Student: The target is small ribosomal subunit protein bS16 from Endomicrobium trichonymphae: MAVRLRLQRRGKPKRPYYRVVAIDQRAKRDGEPIEILGQYDPIAEDNKFKVNIERINYWLGIGAKASETVAALIKKNQTVEIKQ

The starting binder is: HEDEDEDEDAAEDLALISEILEEIASADNREAAMRAIERLAERARQVKNEKVRELVEFAIEMIRDALEDGDFEEMREDAQFWRERFDRLRRAQ

A model of the two together, with the target as the first chain:
Amino acid sequence: MAVRLRLQRRGKPKRPYYRVVAIDQRAKRDGEPIEILGQYDPIAEDNKFKVNIERINYWLGIGAKASETVAALIKKNQTVEIKQ
Amino acid sequence: HEDEDEDEDAAEDLALISEILEEIASADNREAAMRAIERLAERARQVKNEKVRELVEFAIEMIRDALEDGDFEEMREDAQFWRERFDRLRRAQ
């Protein structure tokens, strides 16, 4: 099973918003996620990216691949230093 | 009247963004879509209004993700979704 971390569209053009999900890469974008990891609100003034970072790190640690968008959001919102 | 200047720039930017997004939504092959996405990315870098620019950049990323995942129809749906969003923003100007 190959897992992607991606955004699922949940809003309408009037009010966009997205879920951050772990989902089988073969599933439809709208398919049932393995796990809901949080949400992203692109028009919010602050705190646009609300996620369970421990669960994101779990999935990445076992080989899940984040979409380019999710990877960028994680990087932009990362506040924890990772020891090398 | 600094606010009015920003509003005029935003309205002009929104119109151009919507036009390119419609081109993406109407693309009939992957290569045409990729070219239009690159034009949108280039145009986005010229957007002066920060809120509009950030939103366009996010829309571009979503469209690229859909195309990379190999679902051309999802890419077109995302482009249409964001075209409608930017049309709503423009009409609210």

Tutor: All the structures and binding outcomes here are computational predictions, and none has been measured.

Student: Imagine a variant that differs from the starting binder only by F81V. How would its affinity compare?

Tutor: Predicted affinity is lower, so the starting binder remains the working design. F81, on the binder's fourth helix, lies against the target's R9, G11, K12, P13 and P16. Valine reaches only P16, and the lost packing may explain the drop.

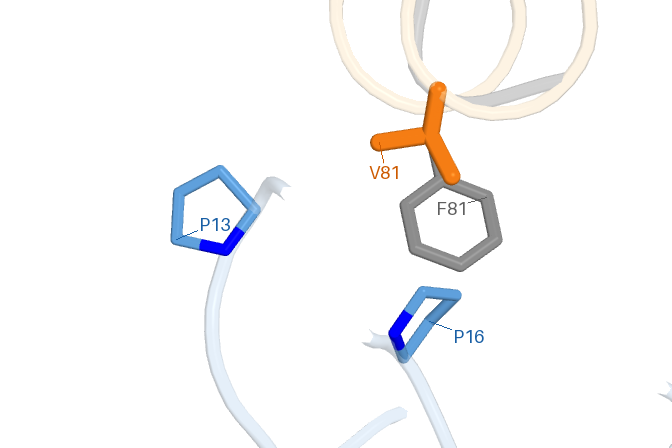
F81V near target P13 and P16, with the old binder laid onto the new pose; old side chains are gray, new ones orange and target residues blue. In every panel, a dashed line is a polar contact in that particular model; the description keeps to bonds found in a majority of the models.

Student: Is D65P bad news for binding?

Tutor: Yes, predicted binding suffers badly, and the variant is dropped. D65, in the binder's third helix, hydrogen-bonds to target T69. With proline, no reliable complex emerges. Proline cannot make that side-chain bond and lacks the backbone NH a helix relies on, so it probably disturbs the helix too.

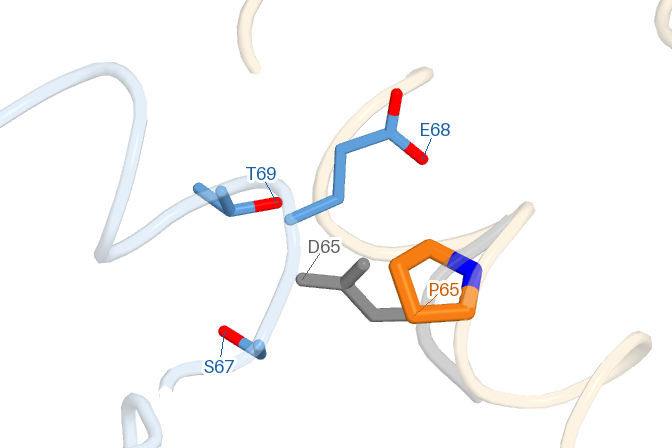
D65P laid onto the earlier design's pose, near target S67, E68 and T69.

Student: How would you characterise the impact of E61Q on the bound state?

Tutor: Its predicted stability is essentially unaltered, so E61 stays. Glutamine rests against target T69 from the third helix, just as glutamate does. Removing the charge alone seems to gain little.

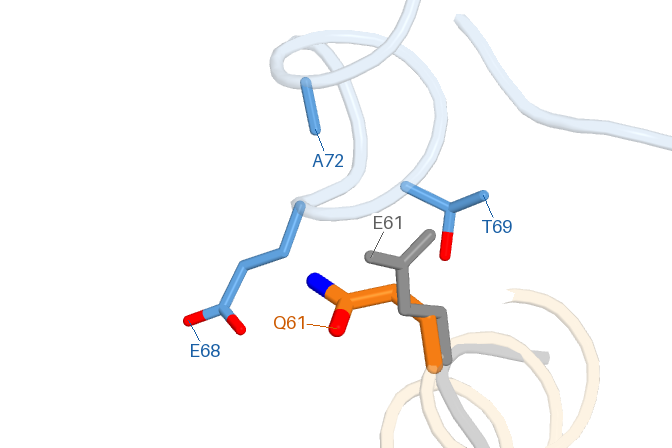
E61Q beside target E68, T69 and A72.

Student: Suppose the replacement is E61L instead. How does affinity compare?

Tutor: Predicted affinity is higher, and this becomes the working design. Leucine packs against target E68 as well as T69, and its backbone hydrogen-bonds to T69. Binder D65 also gains a hydrogen bond to the backbone of target E68. A nonpolar side chain probably fits the carbon-rich parts of these residues better than a polar one.

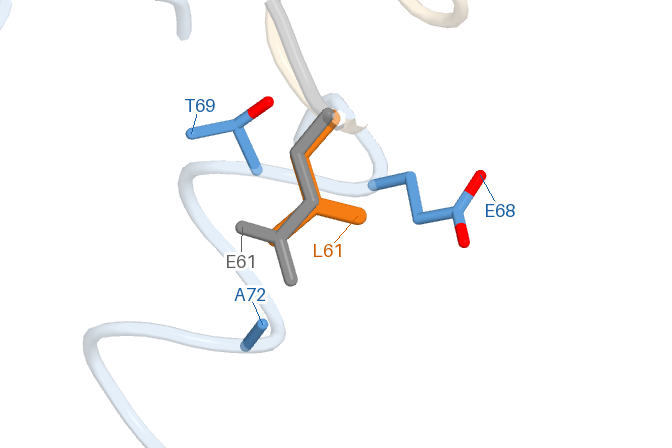
E61L beside target E68, T69 and A72.

Student: Do K51R, F81V and R85V together hurt binding?

Tutor: No, the prediction is neutral, and none is kept. Binder position 51 trades a salt bridge with target E45 for a hydrogen bond to the I43 backbone. The valines touch less of the target's loop around P13, and position 85 loses its hydrogen bonds there. Meanwhile, binder E77 gains a salt bridge with target R9, so gains and losses may cancel.

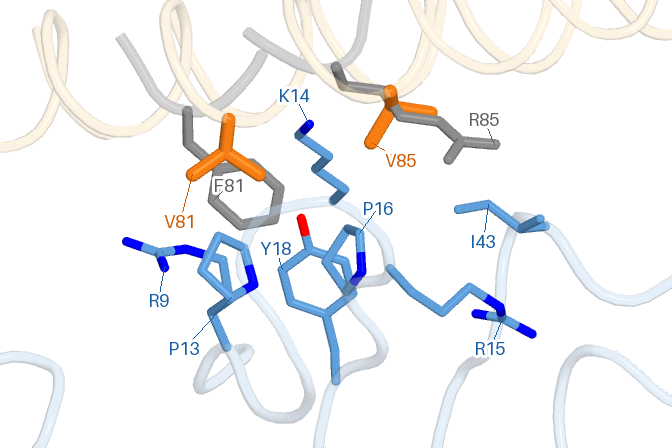
F81V and R85V near target R9, P13, K14, P16 and I43.

Student: What does L61D do to the bound state?

Tutor: It is predicted to be destabilised, so leucine stays. Aspartate still touches target T69, but replaces the packing on target E68 with a nearby negative charge. Repulsion and lost nonpolar contact probably both count.

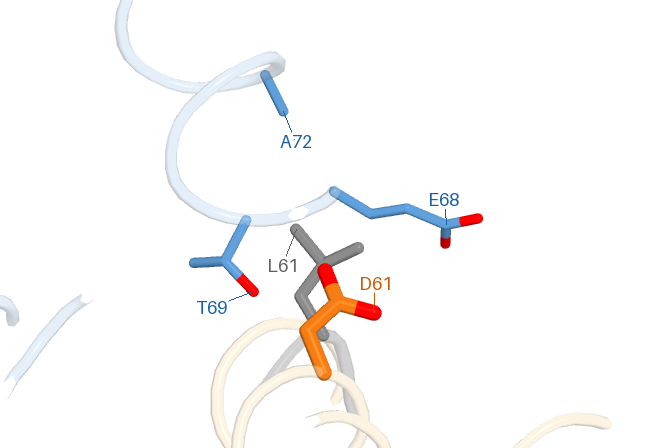
L61D beside target E68, T69 and A72.

Student: Imagine the working design with K51R, D78E and W82H. Where does its affinity stand?

Tutor: Higher, by prediction, and all three are carried forward. Yet R51 only grazes target I43, E78 keeps the salt bridge to target R9 while losing that to R29, and H82 gives up most of tryptophan's packing on target P16 and Y18. A new salt bridge from binder R64 to target E68 may help, but no single replacement can be credited.

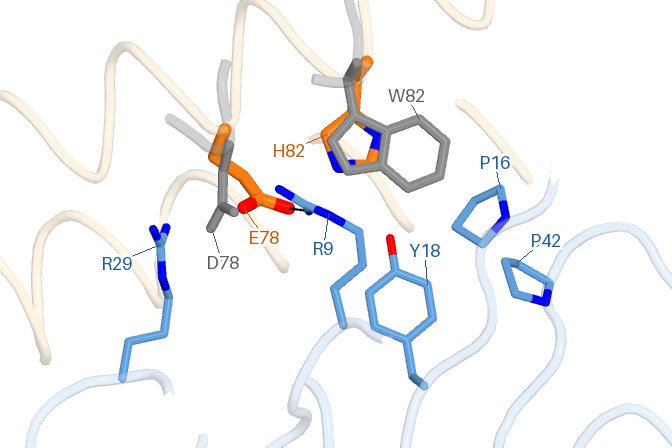
D78E and W82H near target R9, P16, Y18 and R29.

Student: Are E54L, F58V and D65L bad news?

Tutor: Yes, predicted binding falls sharply, with no dependable pose, and they are discarded. In the working design, E54 forms salt bridges with target K48 and K76, F58 nestles among target L7, Y18, Y40, P42 and T69, and D65 hydrogen-bonds around target S67 to T69. Leucines cannot supply those polar contacts, and valine probably underfills the hydrophobic patch.

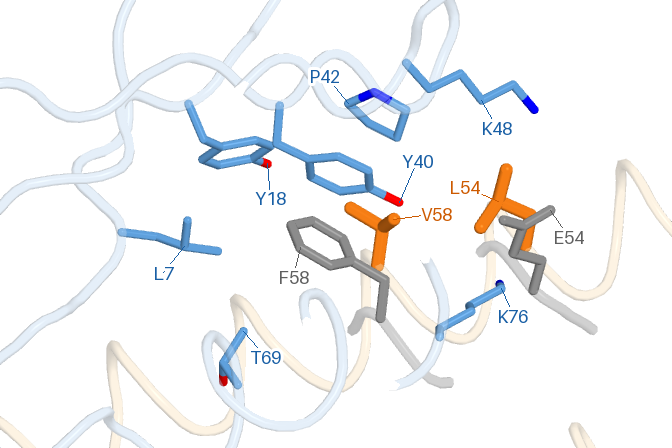
F58V and E54L near target L7, Y18, Y40, P42, K48 and K76.

Student: How does the bound state respond to E54R, L55F, F58W and M62D?

Tutor: It is predicted to be greatly destabilised, with no trustworthy pose, so the working design stands. Arginine would face the target lysines that E54 attracts. Larger rings at binder positions 55 and 58 could crowd target P42, and aspartate would bury a charge where M62 meets target L7, Y18 and T69. Any of these could be responsible.

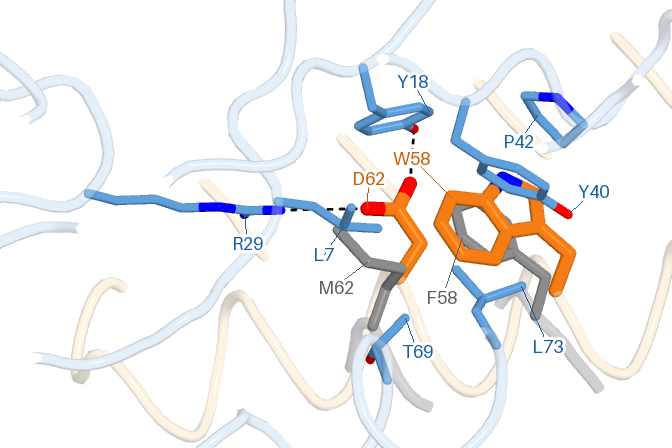
F58W and M62D near target L7, Y18, Y40, P42 and T69.

Student: With only E74N, how would affinity compare?

Tutor: Predicted affinity is comparable, and E74 stays for now. Its salt bridge to target R29 becomes a hydrogen bond, suggesting that a neutral polar partner serves about as well.

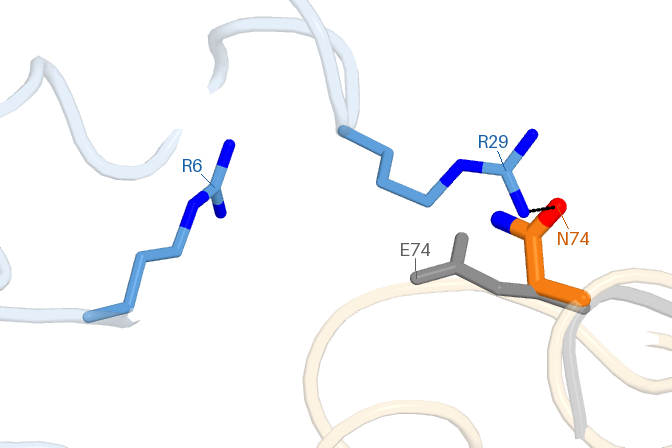
E74N near target R6 and R29.

Student: Does binding suffer with A15G, V56G, E74N and R85V?

Tutor: No, predicted binding rises, giving a new working design. Neither glycine has a lasting target contact, and N74 again hydrogen-bonds to target R29. Where R85 only brushes the target, valine packs on its P13 and P16, and binder E84 and R88 now reach P13 too. A closer fit to these prolines is plausible, although the cause is not isolated.

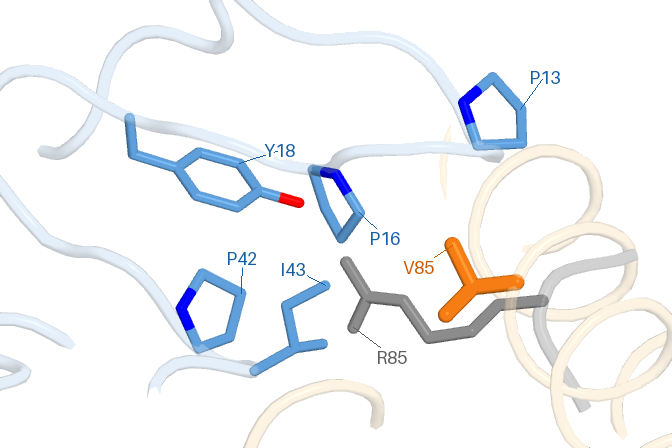
R85V near target P13, P16, Y18, P42 and I43.

Student: What is the impact of F81A, E84L and R88E on the bound state?

Tutor: It is predicted to be stabilised, and all three join the working design. Packing actually shrinks: A81 touches only target R9, and L84 hardly reaches target P13. However, E88 removes a positive charge from beside target K14 while still packing against it. That relief may contribute, and the large ring at binder position 81 appears dispensable in this setting.

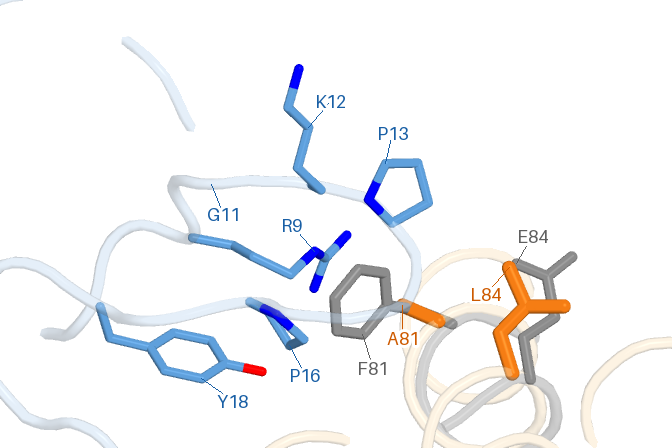
F81A and E84L near target R9, K12, P13 and P16.

Student: Now imagine going back with L61E. How does affinity compare?

Tutor: Predicted affinity is much lower, so L61 remains. Glutamate keeps its contacts with target T69, but the packing on target E68 disappears, as does binder R64's salt bridge to it. As with aspartate, an acid seems a poor neighbour for this acidic residue.

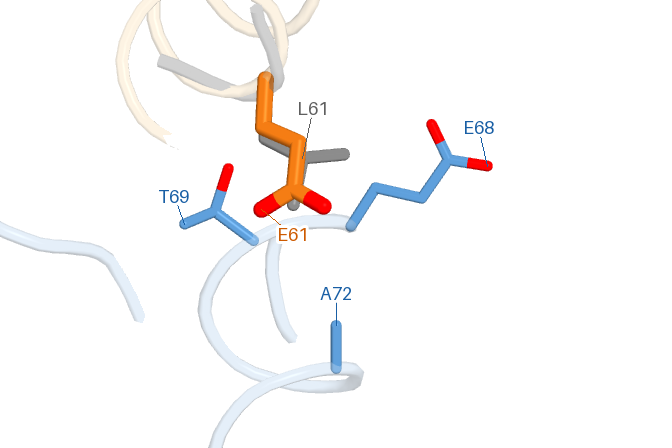
L61E beside target E68, T69 and A72.

Student: Is the combination of D9E, Q46R and A81V bad for binding?

Tutor: Yes, predicted binding suffers, and it is set aside. Binder positions 9 and 46 have no persistent target contact, and valine touches target R9 as alanine does. Binder R64 loses its salt bridge to target E68, but the contacts do not show why.

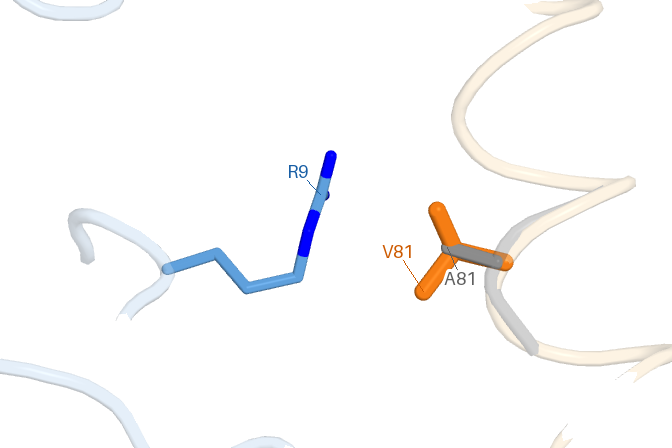
A81V beside target R9.

Student: How do the binder replacements E68S, E77K and A81Y affect the bound state?

Tutor: They are predicted to destabilise it and are not kept. Tyrosine adds packing on target K12 and P13 and a hydrogen bond to the K12 backbone. But K77 forfeits the salt bridge to target R29, S68 loses a faint contact with target R4, and binder R64 and D69 lose their salt bridges. The lost charge pairing may outweigh the extra packing.

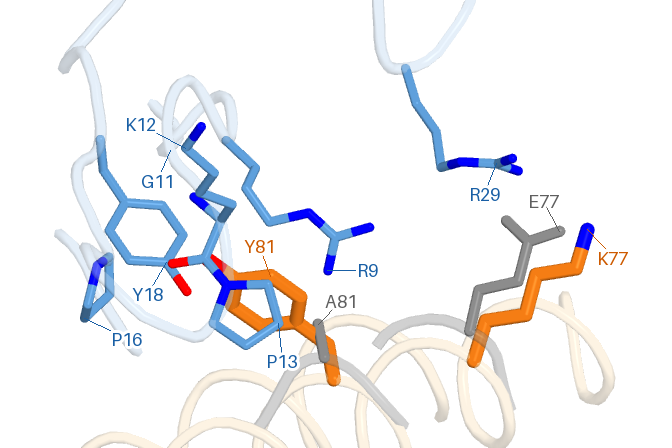
A81Y and E77K near target R9, K12, P13 and R29.

Student: Picture a variant with F58I, R64H and D65S. How would it compare?

Tutor: Predicted affinity is far lower, so the working design holds. Isoleucine keeps target Y40 but leaves L7, Y18, P42 and T69 for L73 and K76. H64 loses the salt bridge to target E68, and S65 gives up aspartate's hydrogen bonds. Binder E54's salt bridges vanish too, suggesting that the third helix has shifted.

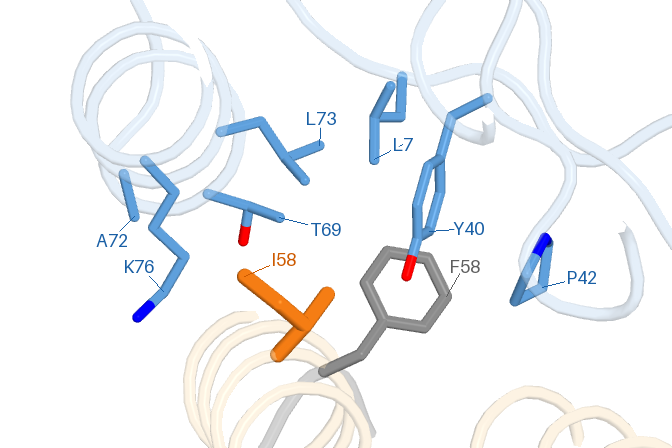
F58I near target L7, Y40, P42, T69, L73 and K76.

Student: Is E8R bad news?

Tutor: No, it is predicted to be neutral, and E8 stays. Neither side chain makes regular contact with the target from this spot on the first helix, which probably explains why reversing the charge matters little.

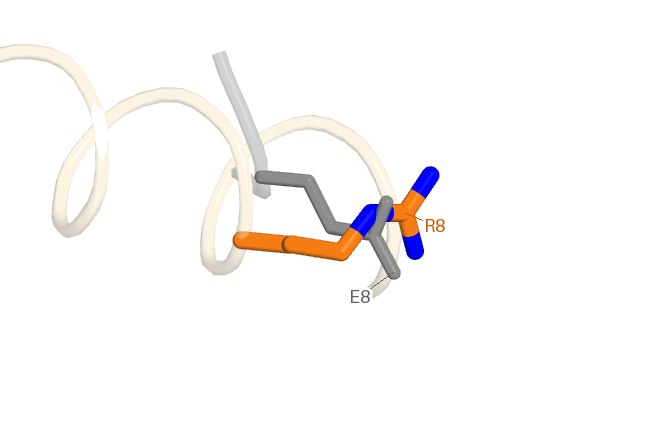
E8R, with no target residue close enough to be drawn.

Student: How would you characterise the effect of R51I, E54K and E78K?

Tutor: The predicted bound state is severely destabilised, with no convincing pose, and they are rejected. Isoleucine cannot make R51's hydrogen bond to the target's I43 backbone. The lysines replace acids paired with target K48, K76 and R9, probably turning attraction into repulsion.

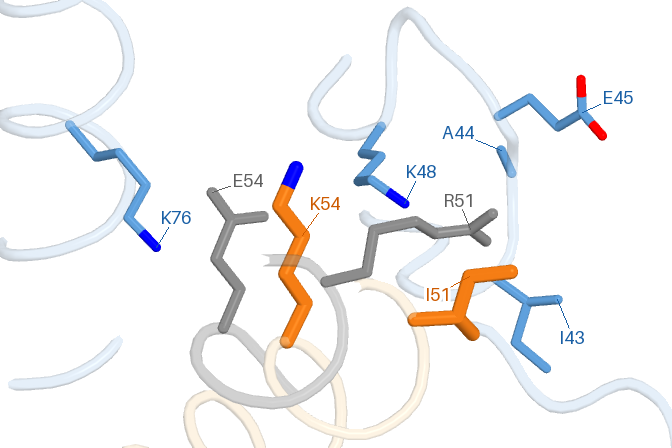
E54K and R51I near target I43, E45, K48 and K76.

Student: Which design is best overall?

Tutor: The working design, carrying A15G, K51R, V56G, E61L, E74N, D78E, F81A, W82H, E84L, R85V and R88E. It is predicted to bind far better than the starting binder, with a confidently modelled interface.

Its sequence is: HEDEDEDEDAAEDLGLISEILEEIASADNREAAMRAIERLAERARQVKNERVRELGEFAILMIRDALEDGDFENMREEAQAHRLVFDELRRAQ

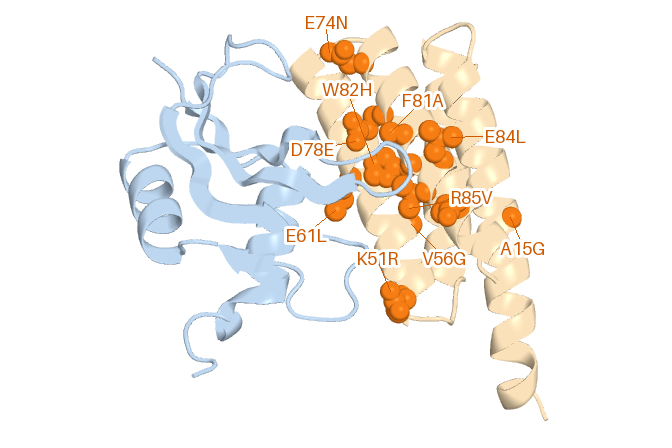
The whole final complex, with the target pale blue, the binder pale orange and side chains that differ from the start as orange spheres.

Student: So what does this target want from a binder?

Tutor: The predictions favor a hydrophobic centre on the binder's third helix, with L55, F58 and M62 covering the target's patch of L7, Y18, Y40, P42 and T69. Beside it, they favor nonpolar L61 against target E68 and T69, the best isolated gain, with binder R64 pairing with that E68 and binder D65 supplying hydrogen bonds.

Around this centre, they favor acids facing the target's positive residues: binder E54 toward K48 and K76, D69 toward R4, E77 toward R29 and E78 toward R9. Binder position 74 can be neutral and polar, while small nonpolar A81 and V85 suffice in the final setting.

They disfavor acids at binder position 61 and proline at 65. Resizing F58, burying a charge at 62 or making those acids positive also looks risky, although that evidence comes only from combined replacements.